Biochemist: The target is the N-terminal domain of an ATP synthase F1 delta/epsilon subunit from Micrococcales, and the binder is a 93-residue minibinder. Here are both starting sequences.
Target: MSTLEVTFVTSDRTVWTGQAAQVVVPAADGSMGILPRMQPTLAVLGEGAVRITGEDGTVSERTVHGGFVSVDSDIVTIGVDDAELVESAR
Starting binder: SPSRRRLPVDFEGPPRVRRFYTPRRPTRRQLRLLRRFIGNFIRVAYREYLAENGDDVDDDDIDVDVDIEEDDDDGTVTMTFRVDGHTLELILQ

Structure prediction before any mutation:
Amino acid sequence: MSTLEVTFVTSDRTVWTGQAAQVVVPAADGSMGILPRMQPTLAVLGEGAVRITGEDGTVSERTVHGGFVSVDSDIVTIGVDDAELVESAR
Amino acid sequence: SPSRRRLPVDFEGPPRVRRFYTPRRPTRRQLRLLRRFIGNFIRVAYREYLAENGDDVDDDDIDVDVDIEEDDDDGTVTMTFRVDGHTLELILQ
Repeated sequence: MSTLEVTFVTSDRTVWTGQAAQVVVPAADGSMGILPRMQPTLAVLGEGAVRITGEDGTVSERTVHGGFVSVDSDIVTIGVDDAELVESAR
Repeated sequence: SPSRRRLPVDFEGPPRVRRFYTPRRPTRRQLRLLRRFIGNFIRVAYREYLAENGDDVDDDDIDVDVDIEEDDDDGTVTMTFRVDGHTLELILQ
């Protein structure tokens, strides 16, 4: 059973770490899905939602306005600016 | 704990080279963005590494130097990040 280990970082701090079954990111050419056993990949993020699906099927979303994603050996790193990760109390 | 979870950057080993596929060759603007975003990630990771070892360091004391080298023939981009004597080399291909 393979999972991704995700680290979500702003310019200021690591805001989240955890395991996921998949991650979808807003790459420059559109949504890009990240799954276990993916080849080492690095991409620039545009504006859009980062969607993280847990092993239990729980989905979380965060809107970002640029950043990067890398995946290597099932370790996913997402780096964005601070302003992109402030969750509103809606 | 016999194994501590670490950020994907290793500050205790020899200099590391990491190779990544990029779905599209980064433009010059995108390389500037990658420099900034990855540099920020490394700075945060290094500060957290120092804090785990009992060092309380201001962000102003952590300087990440970045060198970008582009190969016009094959389109390979090498980004070299240096922080406090540590080196990480990313090869984008």
Where does the binder sit?

Structural biologist: Mostly on target strands: T7 to T14, T41 to L45, and G67 to G79, plus the loops beside them. Target V9, L42, V44 and F68 offer greasy surface, while D12, D29, D72 and D81 add negative charge. The binder answers with its first strand, first helix and a neighboring loop. Nothing here is measured at the bench: structures come from a prediction model, and each effect is called from that model's own scoring of the interface.

Biochemist: Start with R to M at position 18, on the binder's first strand. Would it hurt the grip on the target?

Structural biologist: Yes, it is predicted to weaken binding, so R18 stays. That arginine forms a salt bridge with target D72, and the methionine hardly reaches it. Binder F41 gains contacts with T10, S11 and G79, but F20 loses S70, F37 loses V80 and N40 loses S11. The likely reason is charge: methionine cannot pair with an aspartate.

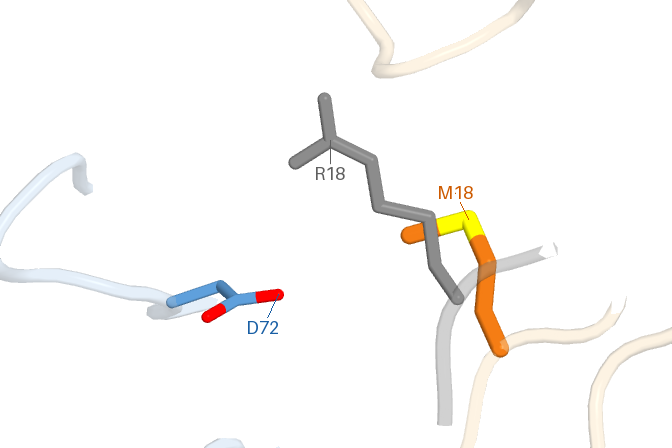
R to M at position 18 beside target D72, with the old side chain gray, the new one orange and the target blue. Here and below, any dashes link polar atoms that lie close in one sampled model; the discussion ignores those that don't recur across predictions.

Biochemist: Next, L to R at position 34 on the first helix, together with D to N at position 59 in a loop. What is the impact on binding strength?

Structural biologist: Predicted binding strength drops sharply, and neither replacement is kept. L34 rests against target L42 and V44, while D59 only grazes D12. With both changed, the model finds no placement it trusts, so the new contacts can't be read. A charged arginine probably suits that greasy patch poorly, but the round doesn't separate the two.

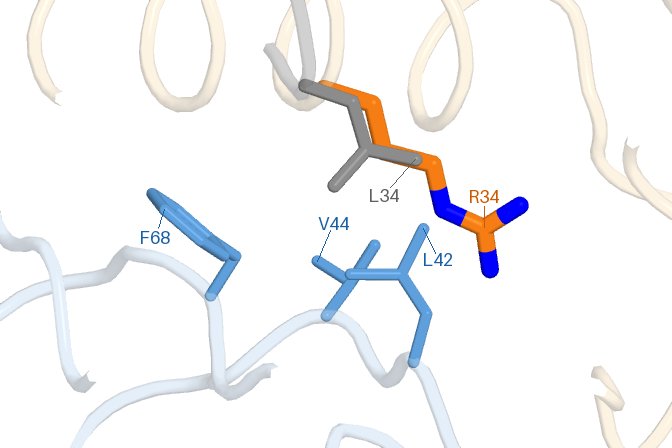
L to R at position 34, with target L42, V44 and F68.

Biochemist: Now three at once: R to E at position 5, F to A at position 20 and E to F at position 48. Does this bring stronger binding than the running best?

Structural biologist: No, binding is predicted to weaken greatly, and the running best stands. In it, loop residue R5 touches target T17. F20, on the first strand, covers P40, T41, L42 and S70. E48, on the helix, hydrogen-bonds to T14, both backbone and side chain. The variant has no reliable pose. Alanine's small size at 20 may leave much of that surface uncovered, though any of the three could be to blame.

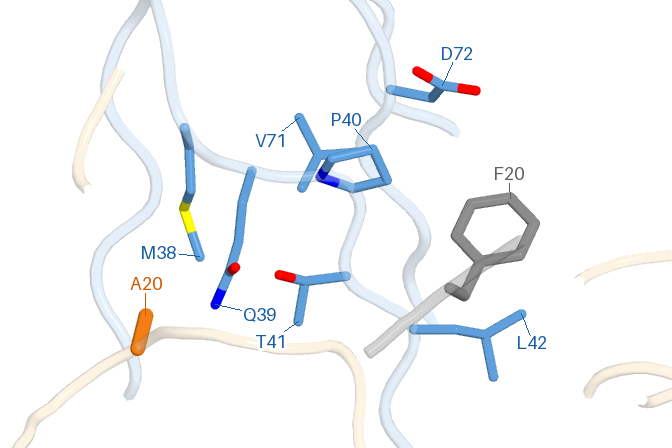
F to A at position 20, the variant laid onto the earlier design's pose, with target M38 to L42, V71 and D72.

Biochemist: Position 20 again, F to N this time, with R to I at position 43 on the helix. How does that variant compare with the running best?

Structural biologist: It is expected to fare far worse, and both original residues remain. F20 has the contacts just described, and the side chain of R43 hydrogen-bonds to the backbone of target S11. Once more the docking becomes too uncertain to read. Asparagine is small and polar, a doubtful substitute for a ring, while isoleucine cannot make R43's hydrogen bond. The two effects can't be told apart.

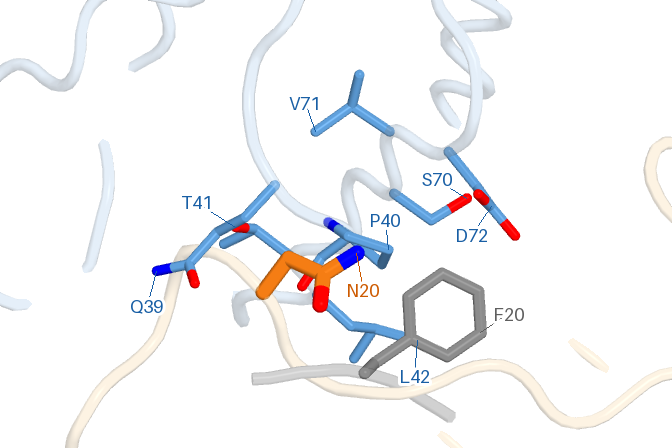
F to N at position 20, the variant laid onto the earlier design's pose, with target Q39 to L42 and S70 to D72.

Biochemist: Then F to Y at position 37 on the helix, alone. Would it hurt the binder's grip?

Structural biologist: No, binding should hold about steady by the prediction, and with no gain F37 is kept. The phenylalanine touches target G66, G67, F68, V80 and D81, and the tyrosine keeps all of these but V80. The two rings are nearly the same size, which probably explains the small effect.

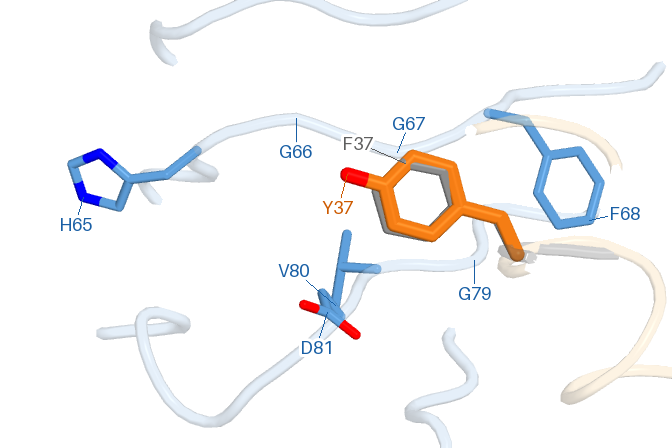
F to Y at position 37, with target H65 to F68 and G79 to D81.

Biochemist: Another triple: Y to A at position 21, I to S at position 38 and F to Y at position 41. What is the impact on binding strength?

Structural biologist: Predicted binding strength falls steeply, and none of the three is adopted. Y21, on the first strand, touches target Q39, and its backbone pairs with P40 and L42. On the helix, I38 meets F68, and F41 meets V9, F68 and T77. The variant's pose can't be trusted. A plausible cause is lost greasy surface at 21 and 38, but the share of each replacement is unknown.

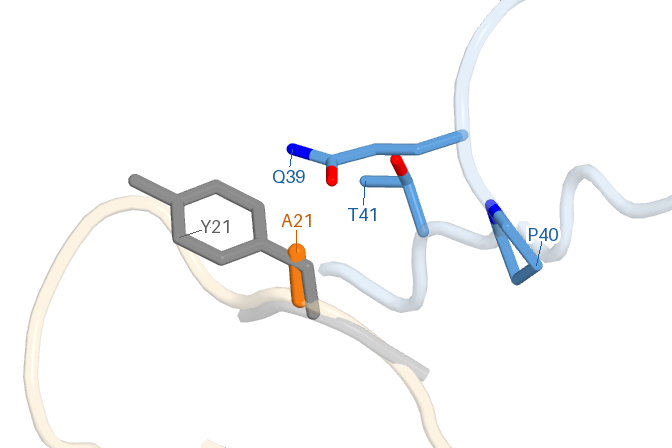
Y to A at position 21, with target Q39, P40 and T41.

Biochemist: What about R to E at position 18, P to F at position 23 and V to S at position 44? Does the trio bind more strongly than the running best?

Structural biologist: No, binding is predicted to be much weaker, so the trio is dropped. E18 now sits near target D72, negative beside negative, where R18 had a salt bridge. P23, in a loop, gives up T41 and A43, and its phenylalanine finds no lasting partner. On the helix, V44 trades V9, D12 and R13 for S11 as serine. The whole pose shifts: F20 loses P40, R36 its salt bridge with D81, and F37 loses V80. Repulsion at 18 probably contributes, though the round doesn't isolate it.

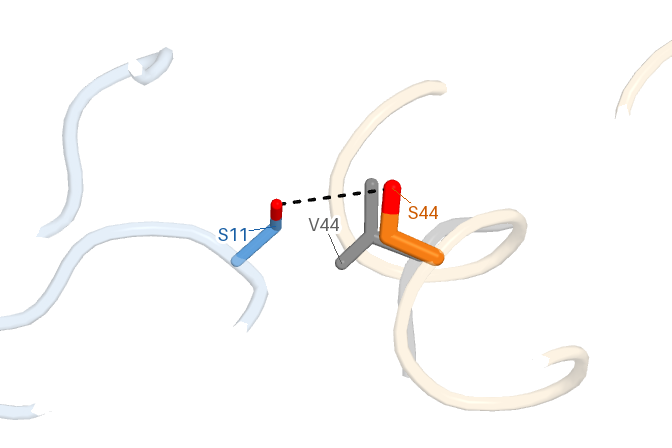
V to S at position 44, the old binder laid onto the new pose, with target S11.

Biochemist: Now R to K at position 24, I to M at position 38 and R to N at position 47. How does this variant fare?

Structural biologist: Worse than the running best, according to the model, so all three revert. K24 still holds the salt bridge with target D29, and M38 still touches F68. The visible loss is at 47, where the arginine side chain hydrogen-bonds to the backbone of D12 and the asparagine makes no stable contact. F20 also loses S70. Asparagine may simply be too short, but the blame can't be assigned firmly.

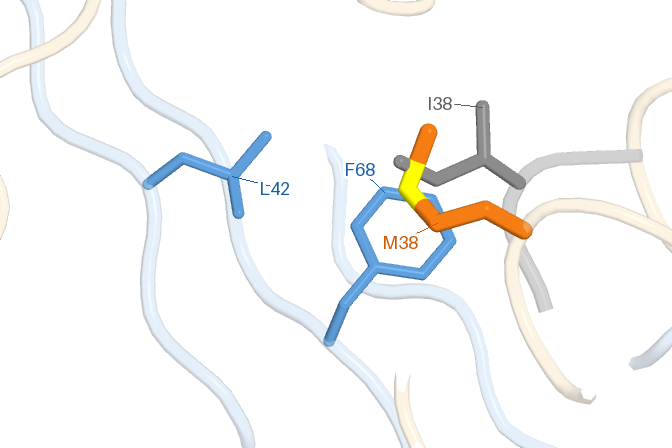
I to M at position 38, with target L42 and F68.

Biochemist: Next, Y to L at position 21 with L to W at position 34. Would that pair hurt the grip?

Structural biologist: Yes, it is predicted to weaken binding severely, and neither is carried forward. Y21 lies on target Q39 with its backbone paired to P40 and L42, and L34 fills in against L42 and V44. The model loses confidence in the pose. Tryptophan may be too bulky for the spot leucine occupies, but the change at 21 is an equal suspect.

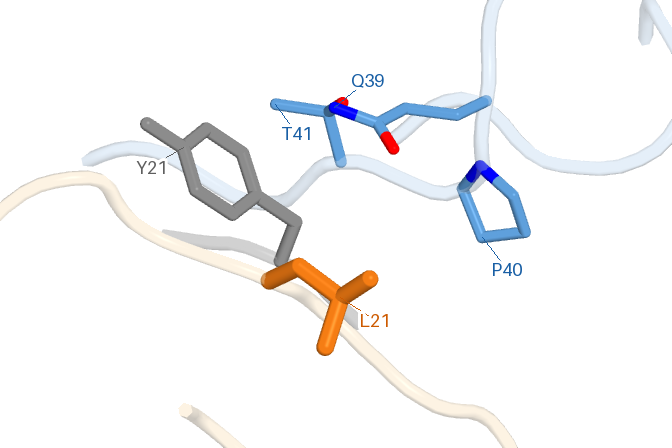
Y to L at position 21, the variant laid onto the earlier design's pose, with target Q39, P40 and T41.

Biochemist: Then L to Y at position 90, on the binder's fourth strand. What is its impact on binding strength?

Structural biologist: Predicted binding strength increases, and Y90 joins the running best. The leucine scarcely meets target L42, whereas the tyrosine lies firmly against it. Its larger ring probably reaches farther, and as the only replacement it earns the credit.

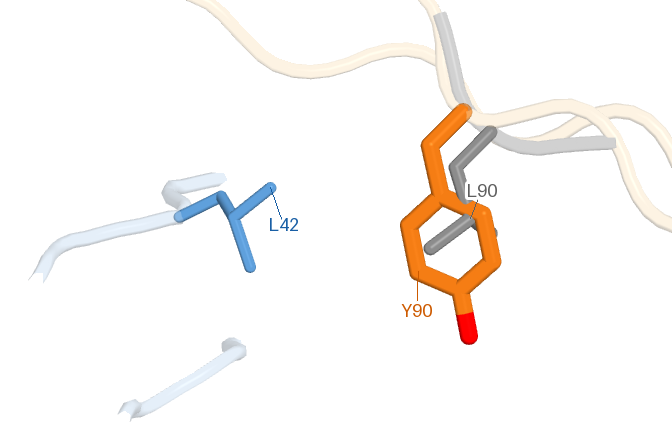
L to Y at position 90, with target L42.

Biochemist: With Y90 in place, try L to Y at position 34, R to N at position 36 and M to K at position 79. Is binding stronger than in the running best?

Structural biologist: No, it is predicted to be far weaker, and all three are rejected. L34 covers target L42 and V44, R36 forms a salt bridge with D81, and M79, on the third strand, has no steady partner. The new pose is unreliable. Asparagine has no charge to offer D81, which may matter, but the bundle hides each contribution.

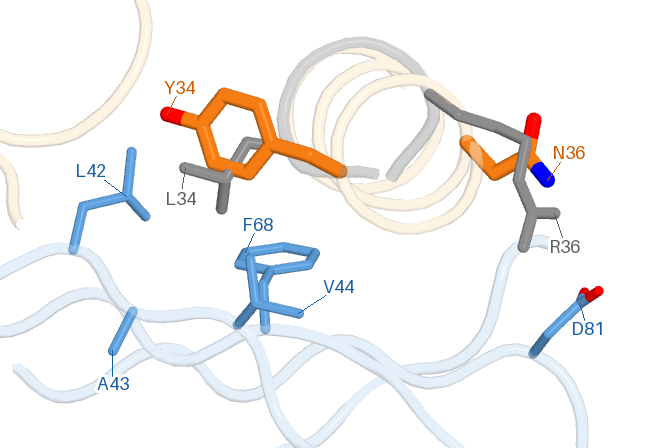
L to Y at position 34 and R to N at position 36, with target L42 to V44, F68 and D81.

Biochemist: Now Y to F at position 21 with F to T at position 37. How does this pair fare?

Structural biologist: Better than the running best, by the prediction, so both are kept. F21 still touches target Q39, and its backbone pairs with P40 and L42, where only the P40 pairing was seen just before. T37 touches G67, F68, G79 and V80, giving up G66 and D81. Nearby, L33 gains G66 and G67, and R36 gains packing on D81. The smaller threonine may make room for these neighbors, but the pair shares the credit.

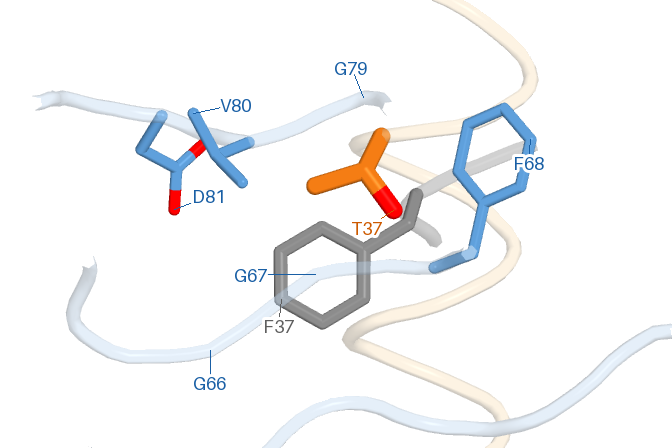
F to T at position 37, with target G66 to F68 and G79 to D81.

Biochemist: From that new running best, Q to N at position 30 and D to G at position 59. Would they hurt the grip?

Structural biologist: No, binding is predicted to stay about level, and neither is adopted. On the helix, N30 touches target V44 just as Q30 does. In the loop, D59's faint contact with D12 disappears. With so little contact at stake, a small effect is unsurprising.

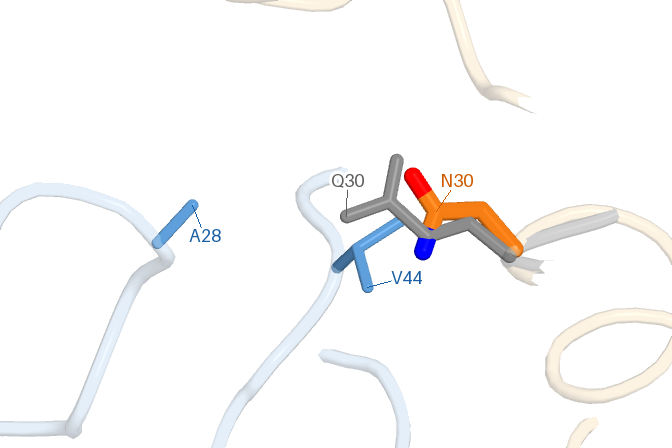
Q to N at position 30, with target A28 and V44.

Biochemist: F to L at position 41, alone. What is the impact on binding strength?

Structural biologist: Predicted binding strength decreases greatly, and F41 stays. Oddly, the leucine still touches target V9, F68 and T77, just as the phenylalanine does. Elsewhere T37 loses G67 and Y90 loses L42. Losing the aromatic ring may cost more than a contact list reveals, but these contacts don't fully explain so large a drop.

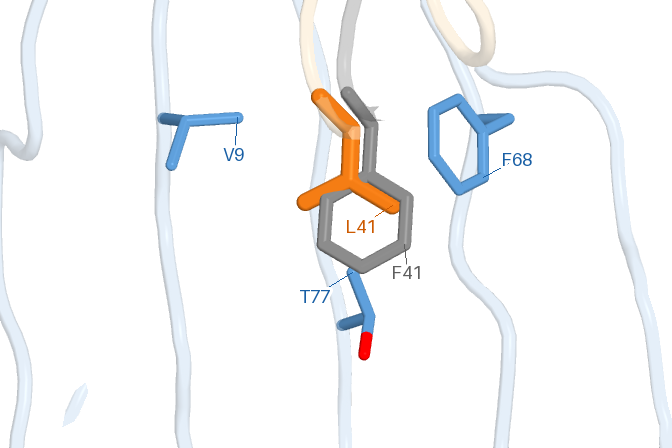
F to L at position 41, with target V9, F68 and T77.

Biochemist: And F to I at position 20, also alone: stronger than the running best?

Structural biologist: No, binding is predicted to weaken greatly, so F20 remains. Isoleucine keeps target P40, T41 and L42 but loses S70. T22 picks up L42, while T37 loses G79 and Y90 loses L42. Isoleucine is greasy but smaller and has no ring, so greasiness alone seems insufficient here.

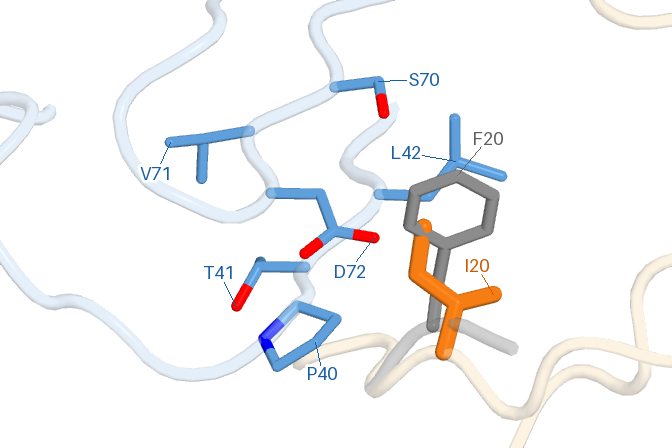
F to I at position 20, with target P40 to L42 and S70 to D72.

Biochemist: Next, Q to E at position 30, A to M at position 45 and D to L at position 59. How does this trio compare?

Structural biologist: It is predicted to fare better, and all three enter the running best. E30 keeps the contact with target V44. On the helix, M45 reaches T7, which the alanine doesn't, and L59 settles on D12, which the aspartate only grazes. T37 loses F68. The larger side chains at 45 and 59 may add useful contact, but no variant separates the three.

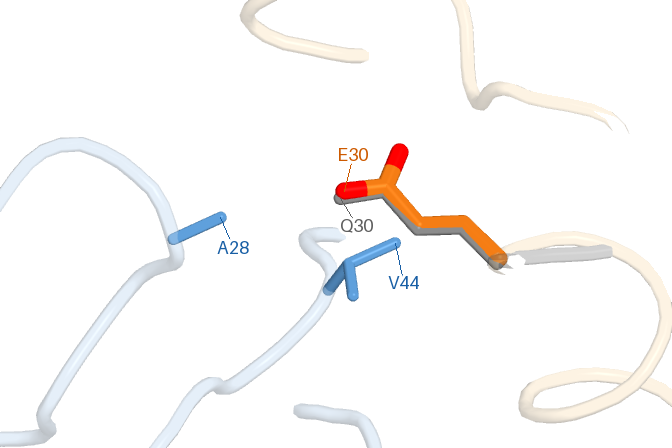
Q to E at position 30, with target A28 and V44.

Biochemist: So which design comes out on top?

Structural biologist: This one, with F21, E30, T37, M45, L59 and Y90, predicted to bind far better than the start. Whether it truly binds is unknown.
Final binder: SPSRRRLPVDFEGPPRVRRFFTPRRPTRRELRLLRRTIGNFIRVMYREYLAENGDDVDLDDIDVDVDIEEDDDDGTVTMTFRVDGHTLEYILQ

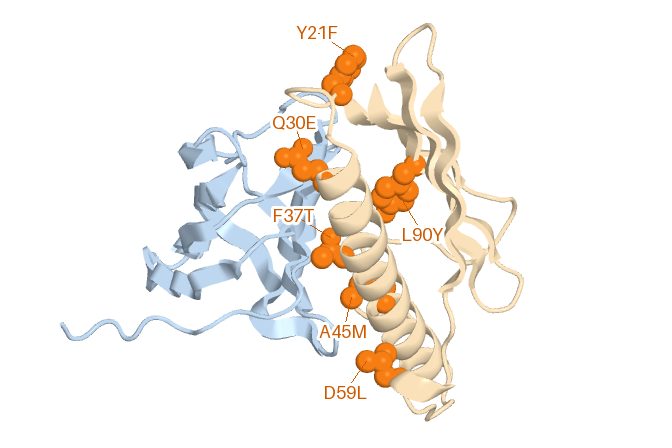
The whole final complex, target pale blue and binder pale orange, with side chains that differ from the start as orange spheres.

Biochemist: What, then, does this target want from a binder?

Structural biologist: The predictions favor aromatic rings at two binder positions above all: F20 over target P40 to L42 and S70, and F41 over V9, F68 and T77. Swapping either for a greasy, ringless residue, on its own, is costly. Y90 against L42 is the clearest single gain.

Positive charge suits the acidic spots. R18 faces D72, and losing it alone hurts. R36 with D81 and R24 with D29 look similar, though R36 is tested only in a bundle, and lysine keeps the contact at 24.

Leucine seems best at 34, since arginine, tryptophan and tyrosine all come with large losses, each alongside other changes. Position 21 appears to favor an aromatic, on equally shared evidence. Positions 37 and 30 are more forgiving, and bigger greasy side chains at 45 and 59 look promising but unproven individually.

What to avoid: shrinking or flattening the greasy core to polar residues, placing negative charge near D72, and reading a preserved contact as proof of preserved binding.